An arginine in a loop, beside a hydrophobic strand and a helix, marks this site on a single-stranded DNA-binding protein from Pseudomonadota. The binder is an antibody Fv, numbered sequentially along each chain. Every structure and effect on binding described here comes from computation, not experiment.

Target: MDRASFELIGNVGKLEIKPTNSGRQVAIISLATSERWKTEDGEKHERTYWHRVAVFAPAKVALIASMVQQGTRLRLVGQIRPGSWEDERGQTRYTVEFVISGVGEVEILARGKPKADAERAADKANASGSTGSARRTPA

Starting design: VH: QVQLQQSGAELSKPGASVKMSCKASGYTFTVNLLHWIKQRPGQGLEWIGYILINTGNTEYNQNFKDKATLTADKSSSTAYMELSSLTSEDSAVYYCARLYRAPLYWGQGTTLTVSS VL: DIQLTQSPSSLAVSAGDNVTMSCKSSQSFFYNGGKFIFIAWYQQKPGQSPKLLIYWTSDRASGVPDRFTGSGSGTDFTLTISRVQVEDLAIYYCHQLDLRMTFGGGTKLEIK

Co-folded model of the target and the binder:
């Protein structure tokens, strides 16, 4: 059976709850994951990746809205959906979306820090100059 | 601050219906999830159900599916609970509560007295 | 749905004493299909609505004295009140933080 799935374990940066055209709501989660490694000369490195995940199932959206905040540690399982659009110059642009619907999973693994502390930690992680991390704005 | 203002005390007769309200105000997130909780005198807390004010979506405790009806008015951020076919067992304080970032924020309660 | 069992159902102590009350879950989970079991503790004084003390099992709500401590994991959770004050006379409820609410039966604390 065909499958294109993702699993992400990380910490929430930004959370937005937006209406859809059908009158339902979608949760848009910005989730940070990090890689850490050490070079042969003992130098430590860290790289942070930001992932945008869209959650559509009403019960999962309600859970997220009620219990998830910046800094919350989540396990997210869902579907990888490639997409494309045409820019103003007529060029095709490709996207990869992470989507959680009725069959996906949203698991809360830890509360995380209070909002103020989580914001400061996120700001410091984003300001790291030792990583070449690709930061995506949630949208 | 989030505030939940509930409607005033109700005195009803057996067999009647009553509708009480809970208005949410203060800083609002885009999702307003309100719970309703029953407490009979000297008894513990019983969950009735919740409503998402923004969408009207509801979920009920099975014990209350035929007793309570939850509705909402999105424009005024007000949730309503109607209790039908009242009996003396429905005499209680009824709380609305908002679940926000894991804690519940409680209204002041509405006392319902059902007497013959 | 889980069930929460609180014990004891009541206790009476002198001001200045330390007390511990228990909340036990019918399920033992750290990871469970989109939820992780977290307990909140509420204080209800006579004639008042419940007031939040502890959420996320161990985090004290704003304005709650540090003599209130929540702890536990798995199925066993506790609320500890050190140096109990006269104003702590109340019924204490545990509650699972979930969309479908589960409340414990309560522990009544009396101060002599």
């Amino acid at each position: 059976m065909d499958r294109a799935s993702f699993e992400l374990i990380g910490n929430v940066g930004k959370l937005e709850i937006k209406p859809t055209n059908s009158g339902r709501q979608v949760a848009i989660i910005s989730l940070a994951t990090s890689e850490r490694w050490k070079t042969e000369d003992g130098e430590k490195h860290e790289r942070t990746y930001w992932h945008r995940v869209a959650v559509f199932a009403p019960a999962k959206v309600a859970l997220i809205a009620s219990m998830v905040q910046q800094g919350t540690r989540l396990r997210l399982v869902g579907q990888i959906r490639p997409g494309s659009w045409e820019d103003e110059r007529g060029q095709t642009r490709y996207t990869v979306e992470f989507v959680i619907s009725g069959v996906g999973e949203v698991e809360i693994l830890a509360r995380g820090k209070p909002k103020a502390d989580a914001e400061r930690a996120a700001d410091k992680a984003n300001a790291s100059g030792s990583t070449g991390s690709a930061r995506r704005t949630p949208a | 601050q989030v505030q939940l203002q509930q409607s005033g005390a109700e005195l009803s007769k057996p067999g009647a219906s009553v509708k009480m309200s809970c208005k949410a105000s203060g800083y609002t997130f885009t999702v307003n999830l309100l719970h309703w909780i029953k407490q009979r005198p000297g008894q513990g807390l019983e969950w009735i159900g919740y409503i998402l004010i923004n969408t009207g979506n509801t979920e009920y405790n099975q014990n209350f599916k035929d007793k309570a009806t939850l509705t909402a008015d999105k424009s005024s951020s007000t949730a309503y609970m109607e209790l039908s076919s009242l009996t003396s067992e429905d005499s209680a304080v009824y709380y609305c509560a908002r679940l926000y970032r894991a804690p519940l924020y409680w209204g002041q309660g509405t006392t319902l007295t059902v007497s013959s | 749905d889980i069930q929460l069992t609180q014990s004891p159902s009541s206790l009476a102590v002198s001001a200045g004493d330390n007390v511990t009350m228990s909340c036990k879950s019918s399920q033992s989970f750290f990871y469970n299909g989109g939820k992780f079991i977290f307990i909140a503790w509420y204080q209800q004084k006579p004639g008042q609505s419940p007031k939040l003390l502890i959420y996320w099992t161990s985090d004290r709500a704003s304005g709650v004295p540090d003599r209130f401590t929540g702890s536990g994991s798995g199925t066993d959770f506790t609320l500890t009140i050190s140096r109990v004050q006269v104003e702590d006379l109340a019924i204490y409820y545990c509650h699972q933080l979930d969309l479908r609410m589960t409340f414990g039966g309560g522990t009544k604390l009396e101060i002599k």

The template is the best design so far, beginning with this one.

## Variant 1: three loops

What do heavy-chain L33A and R101D do alongside light-chain G34Q? L33 grazes target A62 and S66, R101 shares a backbone hydrogen bond with target S66, and G34 brushes target E107.

Result: Predicted affinity falls. No reliable pose emerges, so the cause is unclear.

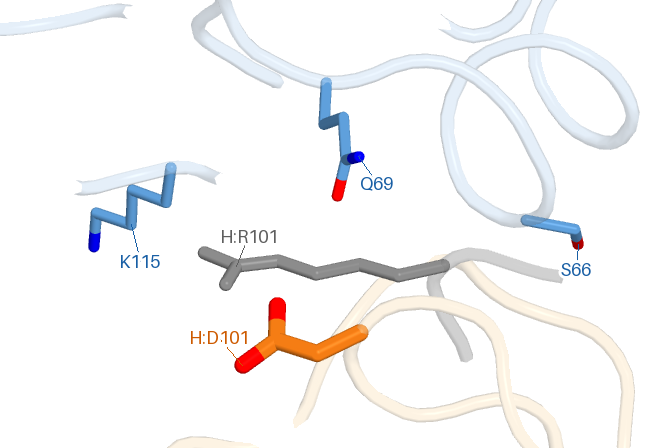
Heavy-chain R101D, overlaid on the template pose near target S66, Q69 and K115, with the old side chain gray, the new orange and the target blue. The close-ups each come from a single predicted structure, whose polar contacts are dashed; the text goes by what most predictions agree on, which may be fewer bonds.

## Variant 2: aspartate, glycine, methionine

How do heavy-chain T55D and A102G fare with light-chain F36M? T55 skims target G23, A102 has a backbone hydrogen bond to target S66, and F36 rests on target L109.

Result: The combination is predicted to be beneficial and becomes the template. D55 meets target Q25, flexible M36 keeps the hydrophobic contact, and G102 loses the bond. Heavy-chain L33 and R101 gain packing on target A62 and Q69, while heavy-chain T30 and L52 lose contacts. No single mutation can take the credit.

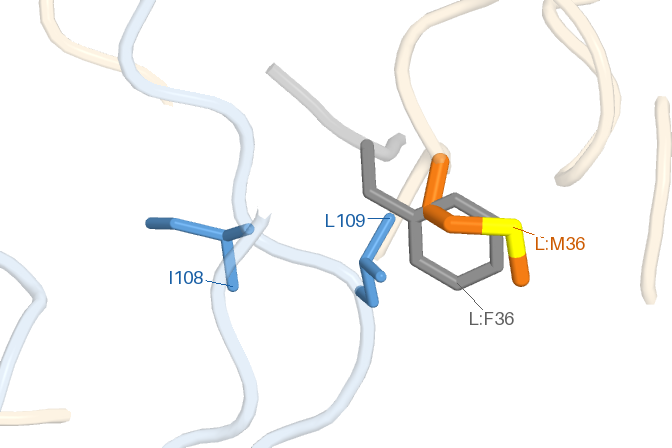
Light-chain F36M beside target I108 and L109.

## Variant 3: larger hydrophobes

What follows from heavy-chain V31I and L99F? V31 lies against target I17 and A65, and L99 against target S66 and M67.

Result: The predicted effect is negative. The pose is uncertain, though either larger side chain could crowd the helix.

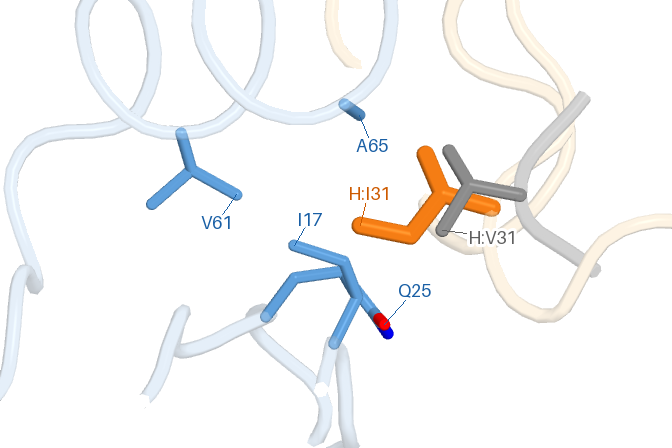
Heavy-chain V31I, overlaid on the template pose near target I17, Q25, V61 and A65.

## Variant 4: redistributing bulk

What about heavy-chain L52G and N57Y? L52 lightly touches target Q25, and N57 grazes target P58, A59 and A62.

Result: Predicted affinity increases, and both mutations enter the template. G52 makes no lasting contact, while Y57 packs against target P58 and A59. Proline and alanine plausibly offer a good nonpolar seat for the ring.

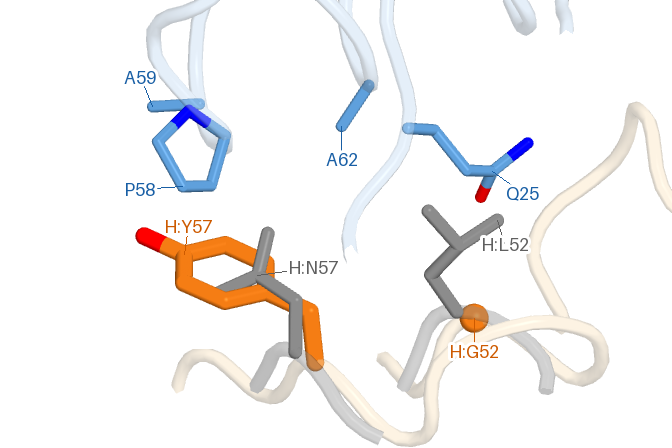
Heavy-chain N57Y and L52G near target Q25, P58, A59 and A62.

## Variant 5: moving a glycine

How do heavy-chain G52F and N54G compare? G52 has no regular partner, and N54 brushes target Q25.

Result: The pair is predicted to be neutral and is not kept. F52 contacts target Q25, V61, A62 and A65, G54's backbone hydrogen-bonds to target Q25, and heavy-chain D55 forms a salt bridge with target R24. Light-chain F38 loses target A110. Extra contacts need not raise predicted affinity.

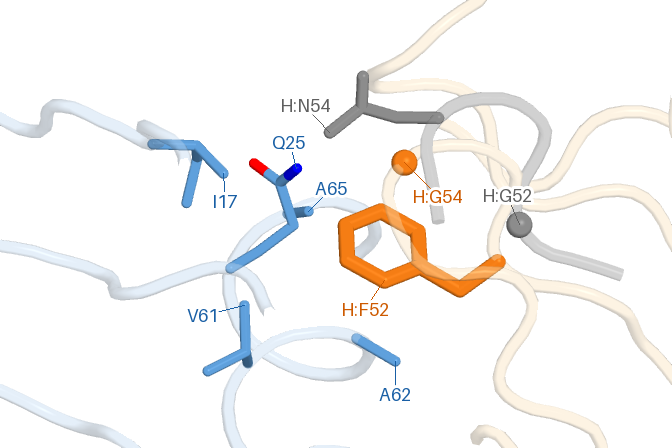
Heavy-chain G52F and N54G near target I17, Q25, V61, A62 and A65.

## Variant 6: the light-chain rim

Do light-chain F30L and D98S matter? F30 has no stable target contact, and D98 just reaches target L63.

Result: Predicted affinity holds steady, and the template stays. L30 remains unengaged and S98 skims target M67, suggesting that both positions are peripheral.

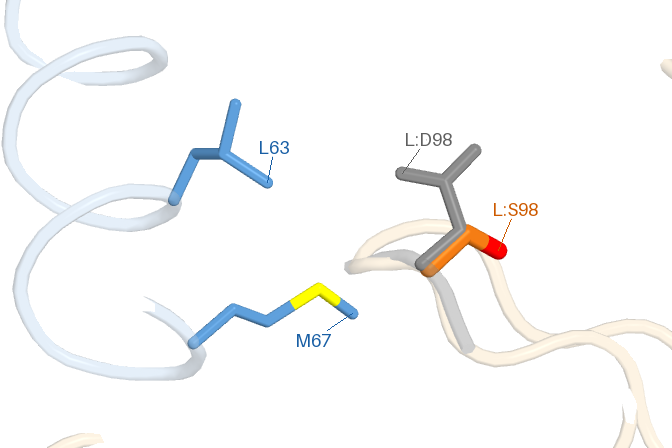
Light-chain D98S near target L63 and M67.

## Variant 7: charge and size

What happens with light-chain D59G and L99F? D59 forms a salt bridge with target R111, and L99 nestles against target A62 and L63.

Result: The pair is predicted to be severely damaging. No dependable pose is found. Glycine cannot pair with arginine's charge and phenylalanine may crowd the helix, but these explanations remain unseparated.

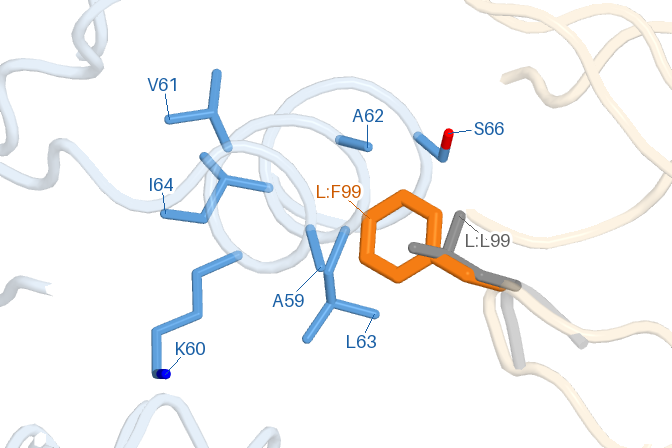
Light-chain L99F, overlaid on the template pose near target A59, A62, L63 and S66.

## Variant 8: one carbon fewer

What does heavy-chain L33V do alone? L33 sits against target A62.

Result: Predicted affinity rises, and V33 joins the template. It keeps that contact, while heavy-chain G102 gains a backbone hydrogen bond to target S66 and light-chain D59 packs against target R111. The shorter side chain may let neighboring loops settle closer.

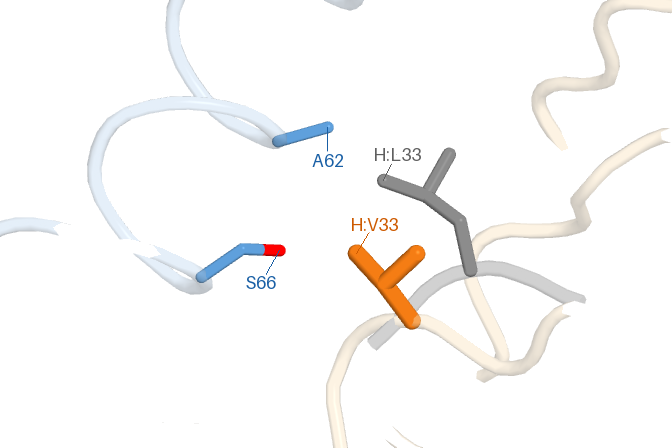
Heavy-chain L33V beside target A62 and S66.

## Variant 9: two aromatics

What is the effect of light-chain F38L and W56F? F38 lies on target I108, and W56 spans target M67, I108 and R111.

Result: The mutations are predicted to be deleterious. The pose shifts, L38 disengages, and F56 retains only target R111. Contacts with target S66 and L109 are also lost. The smaller side chains probably cannot cover this hydrophobic patch.

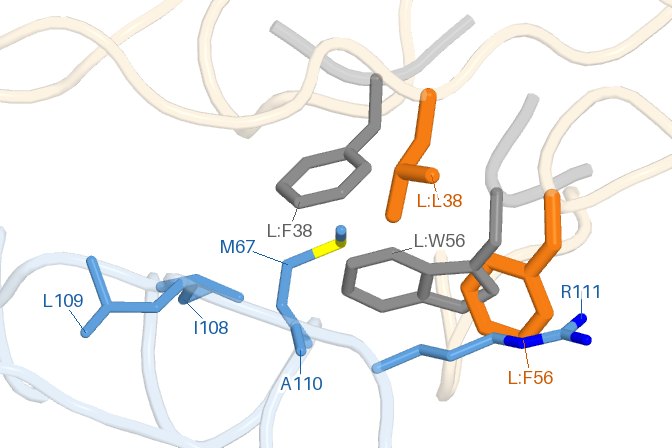
Light-chain W56F and F38L near target M67, I108, L109, A110 and R111.

## Variant 10: ring to branch

How does heavy-chain Y57V fare? Y57 covers target P58 and A59.

Result: Predicted affinity decreases. V57 reaches only the proline, although heavy-chain D55 gains packing on target Q25. Tyrosine's breadth appears to matter.

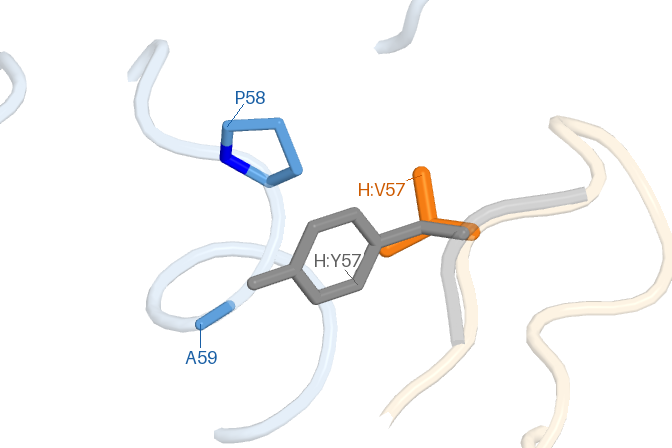
Heavy-chain Y57V beside target P58 and A59.

## Variant 11: two tyrosines

What comes of heavy-chain Y50D with light-chain Y55H? Y50 contacts target A62, while Y55, a framework residue, packs against and hydrogen-bonds to target R111.

Result: The predicted effect is strongly negative, with no trustworthy pose. Placing a charge against nonpolar alanine could be costly, but histidine may also contribute.

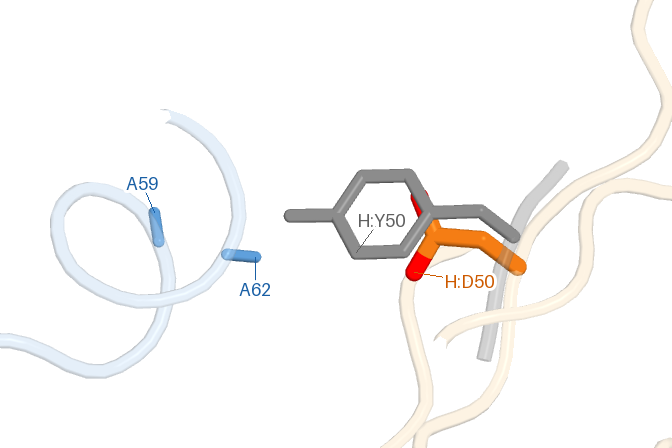
Heavy-chain Y50D, overlaid on the template pose near target A59 and A62.

## Variant 12: two reversions

What if heavy-chain D55T and Y57N restore the starting residues? D55 grazes target G23, Q25 and P58, while Y57 rests on target P58 and A59.

Result: Predicted affinity falls sharply. T55 packs against target Q25, but N57 only skims tyrosine's former partners. Heavy-chain Y50 loses target A62, and heavy-chain G102 its backbone bond. Given variant 10, losing the ring probably explains part of the drop.

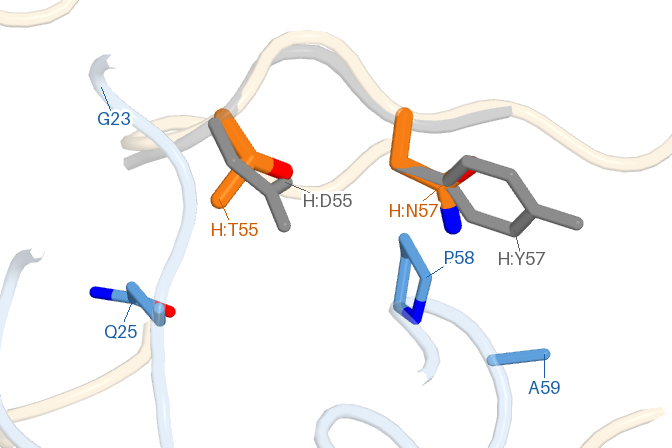
Heavy-chain D55T and Y57N near target G23, Q25, P58 and A59.

## Variant 13: outlying positions

How do heavy-chain T30S and N54G combine with light-chain I37D? T30 and I37 lack persistent target contacts, and N54 brushes target G23 and Q25.

Result: The trio is predicted to be damaging. S30 gains a backbone hydrogen bond to target Q25, but the pose moves and light-chain Y55 loses its packing on target R111. The mutated residues' own contacts do not explain the decline.

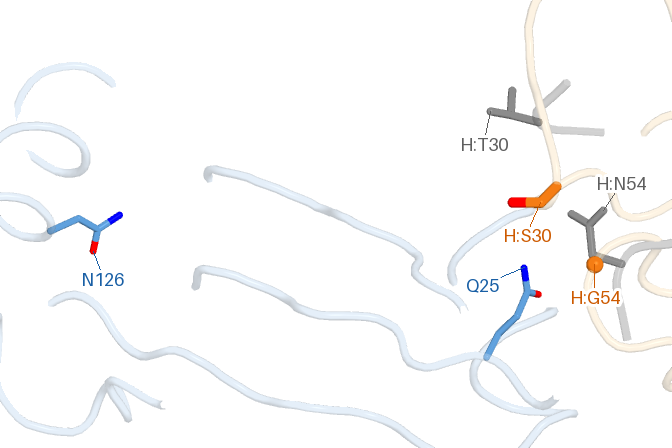
Heavy-chain N54G and T30S with target Q25 and N126.

## Variant 14: ring to amide

What does light-chain Y55Q do alone? Y55 provides packing and a hydrogen bond to target R111.

Result: The mutation is predicted to be tolerated, without gain, and is not adopted. The pose shifts, Q55 only grazes the arginine, and light-chain D59 loses its packing there. A new hydrogen bond from heavy-chain R101 to target Q69 may compensate.

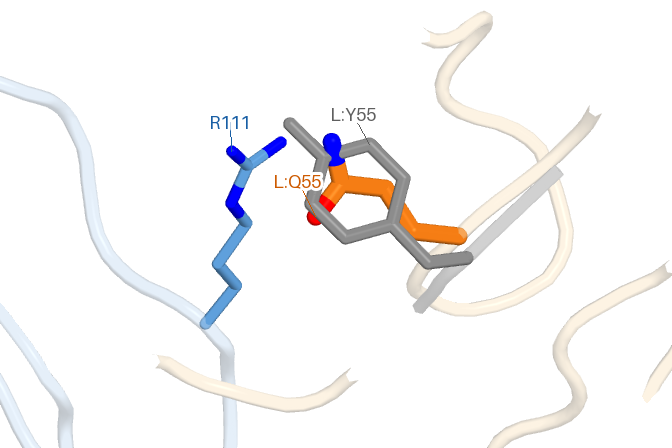
Light-chain Y55Q beside target R111.

## Variant 15: lysine and methionine

What about heavy-chain E59K with light-chain Y55M? E59 lightly touches target A59, and Y55 engages target R111 as before.

Result: Predicted affinity decreases. K59 has no steady partner, M55 packs against the arginine without hydrogen bonding, and heavy-chain R101 again bonds to target Q69. Since glutamine also forgoes tyrosine's bond, the charge reversal may be to blame, though it is not tested alone.

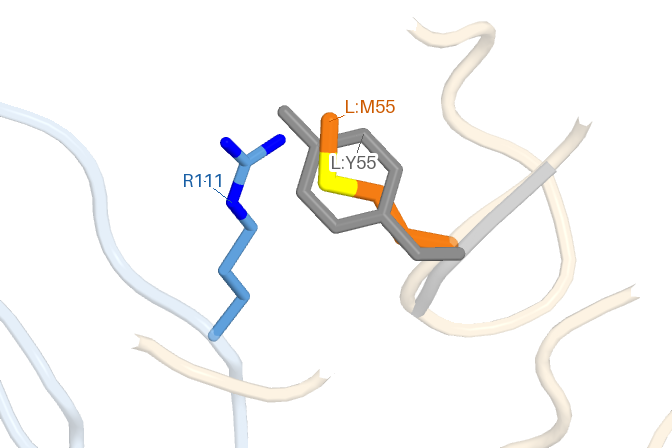
Light-chain Y55M beside target R111.

## Variant 16: leucine and glycine

How do heavy-chain V33L and light-chain D98G fare? V33 contacts target A62, and D98 skims target L63 and M67.

Result: The pair is predicted to be deleterious. L33 still meets target A62, and G98 brushes only target M67. This fits the valine preference in variant 8, although glycine may contribute.

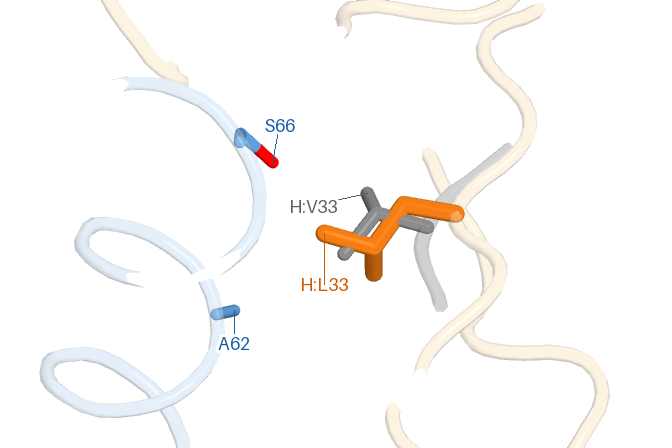
Heavy-chain V33L near target A62 and S66.

## What this target wants

The best design is variant 8, with a confidently modelled interface and much higher predicted affinity than the start. It carries heavy-chain L33V, L52G, T55D, N57Y and A102G, plus light-chain F36M.

Final design: VH: QVQLQQSGAELSKPGASVKMSCKASGYTFTVNVLHWIKQRPGQGLEWIGYIGINDGYTEYNQNFKDKATLTADKSSSTAYMELSSLTSEDSAVYYCARLYRGPLYWGQGTTLTVSS VL: DIQLTQSPSSLAVSAGDNVTMSCKSSQSFFYNGGKMIFIAWYQQKPGQSPKLLIYWTSDRASGVPDRFTGSGSGTDFTLTISRVQVEDLAIYYCHQLDLRMTFGGGTKLEIK

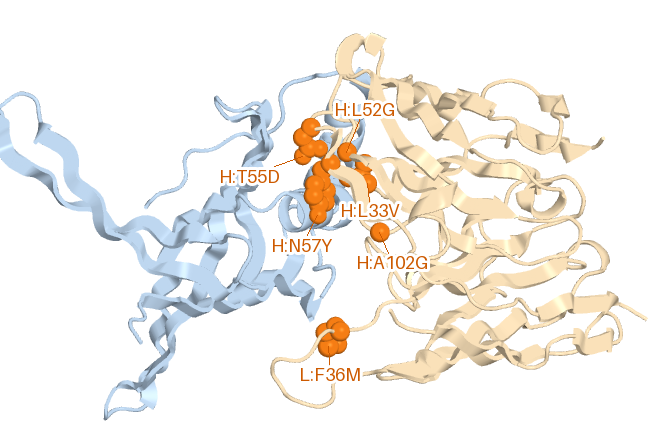
The final complex, with the target pale blue, the binder pale orange and the changed side chains as orange spheres.

Along the target helix, the predictions favor a broad ring at heavy-chain 57 over target P58 and A59, and compact valine at heavy-chain 33 against target A62. The best design also lines this helix with heavy-chain Y50 and L99 and light-chain L97 and L99, while the backbones of heavy-chain R101 and G102 bond to target S66.

Around target I108, L109 and R111, the predictions favor large aromatics at light-chain 38 and 56, with hydrophobic M36 and acidic D59 alongside, though none is tested alone. Light-chain 55 accepts glutamine as well as tyrosine.

They argue against shrinking heavy-chain Y57 and, on evidence from combined mutations, against phenylalanine at either chain's position 99, aspartate at heavy-chain 50, or removing the salt bridge to target R111.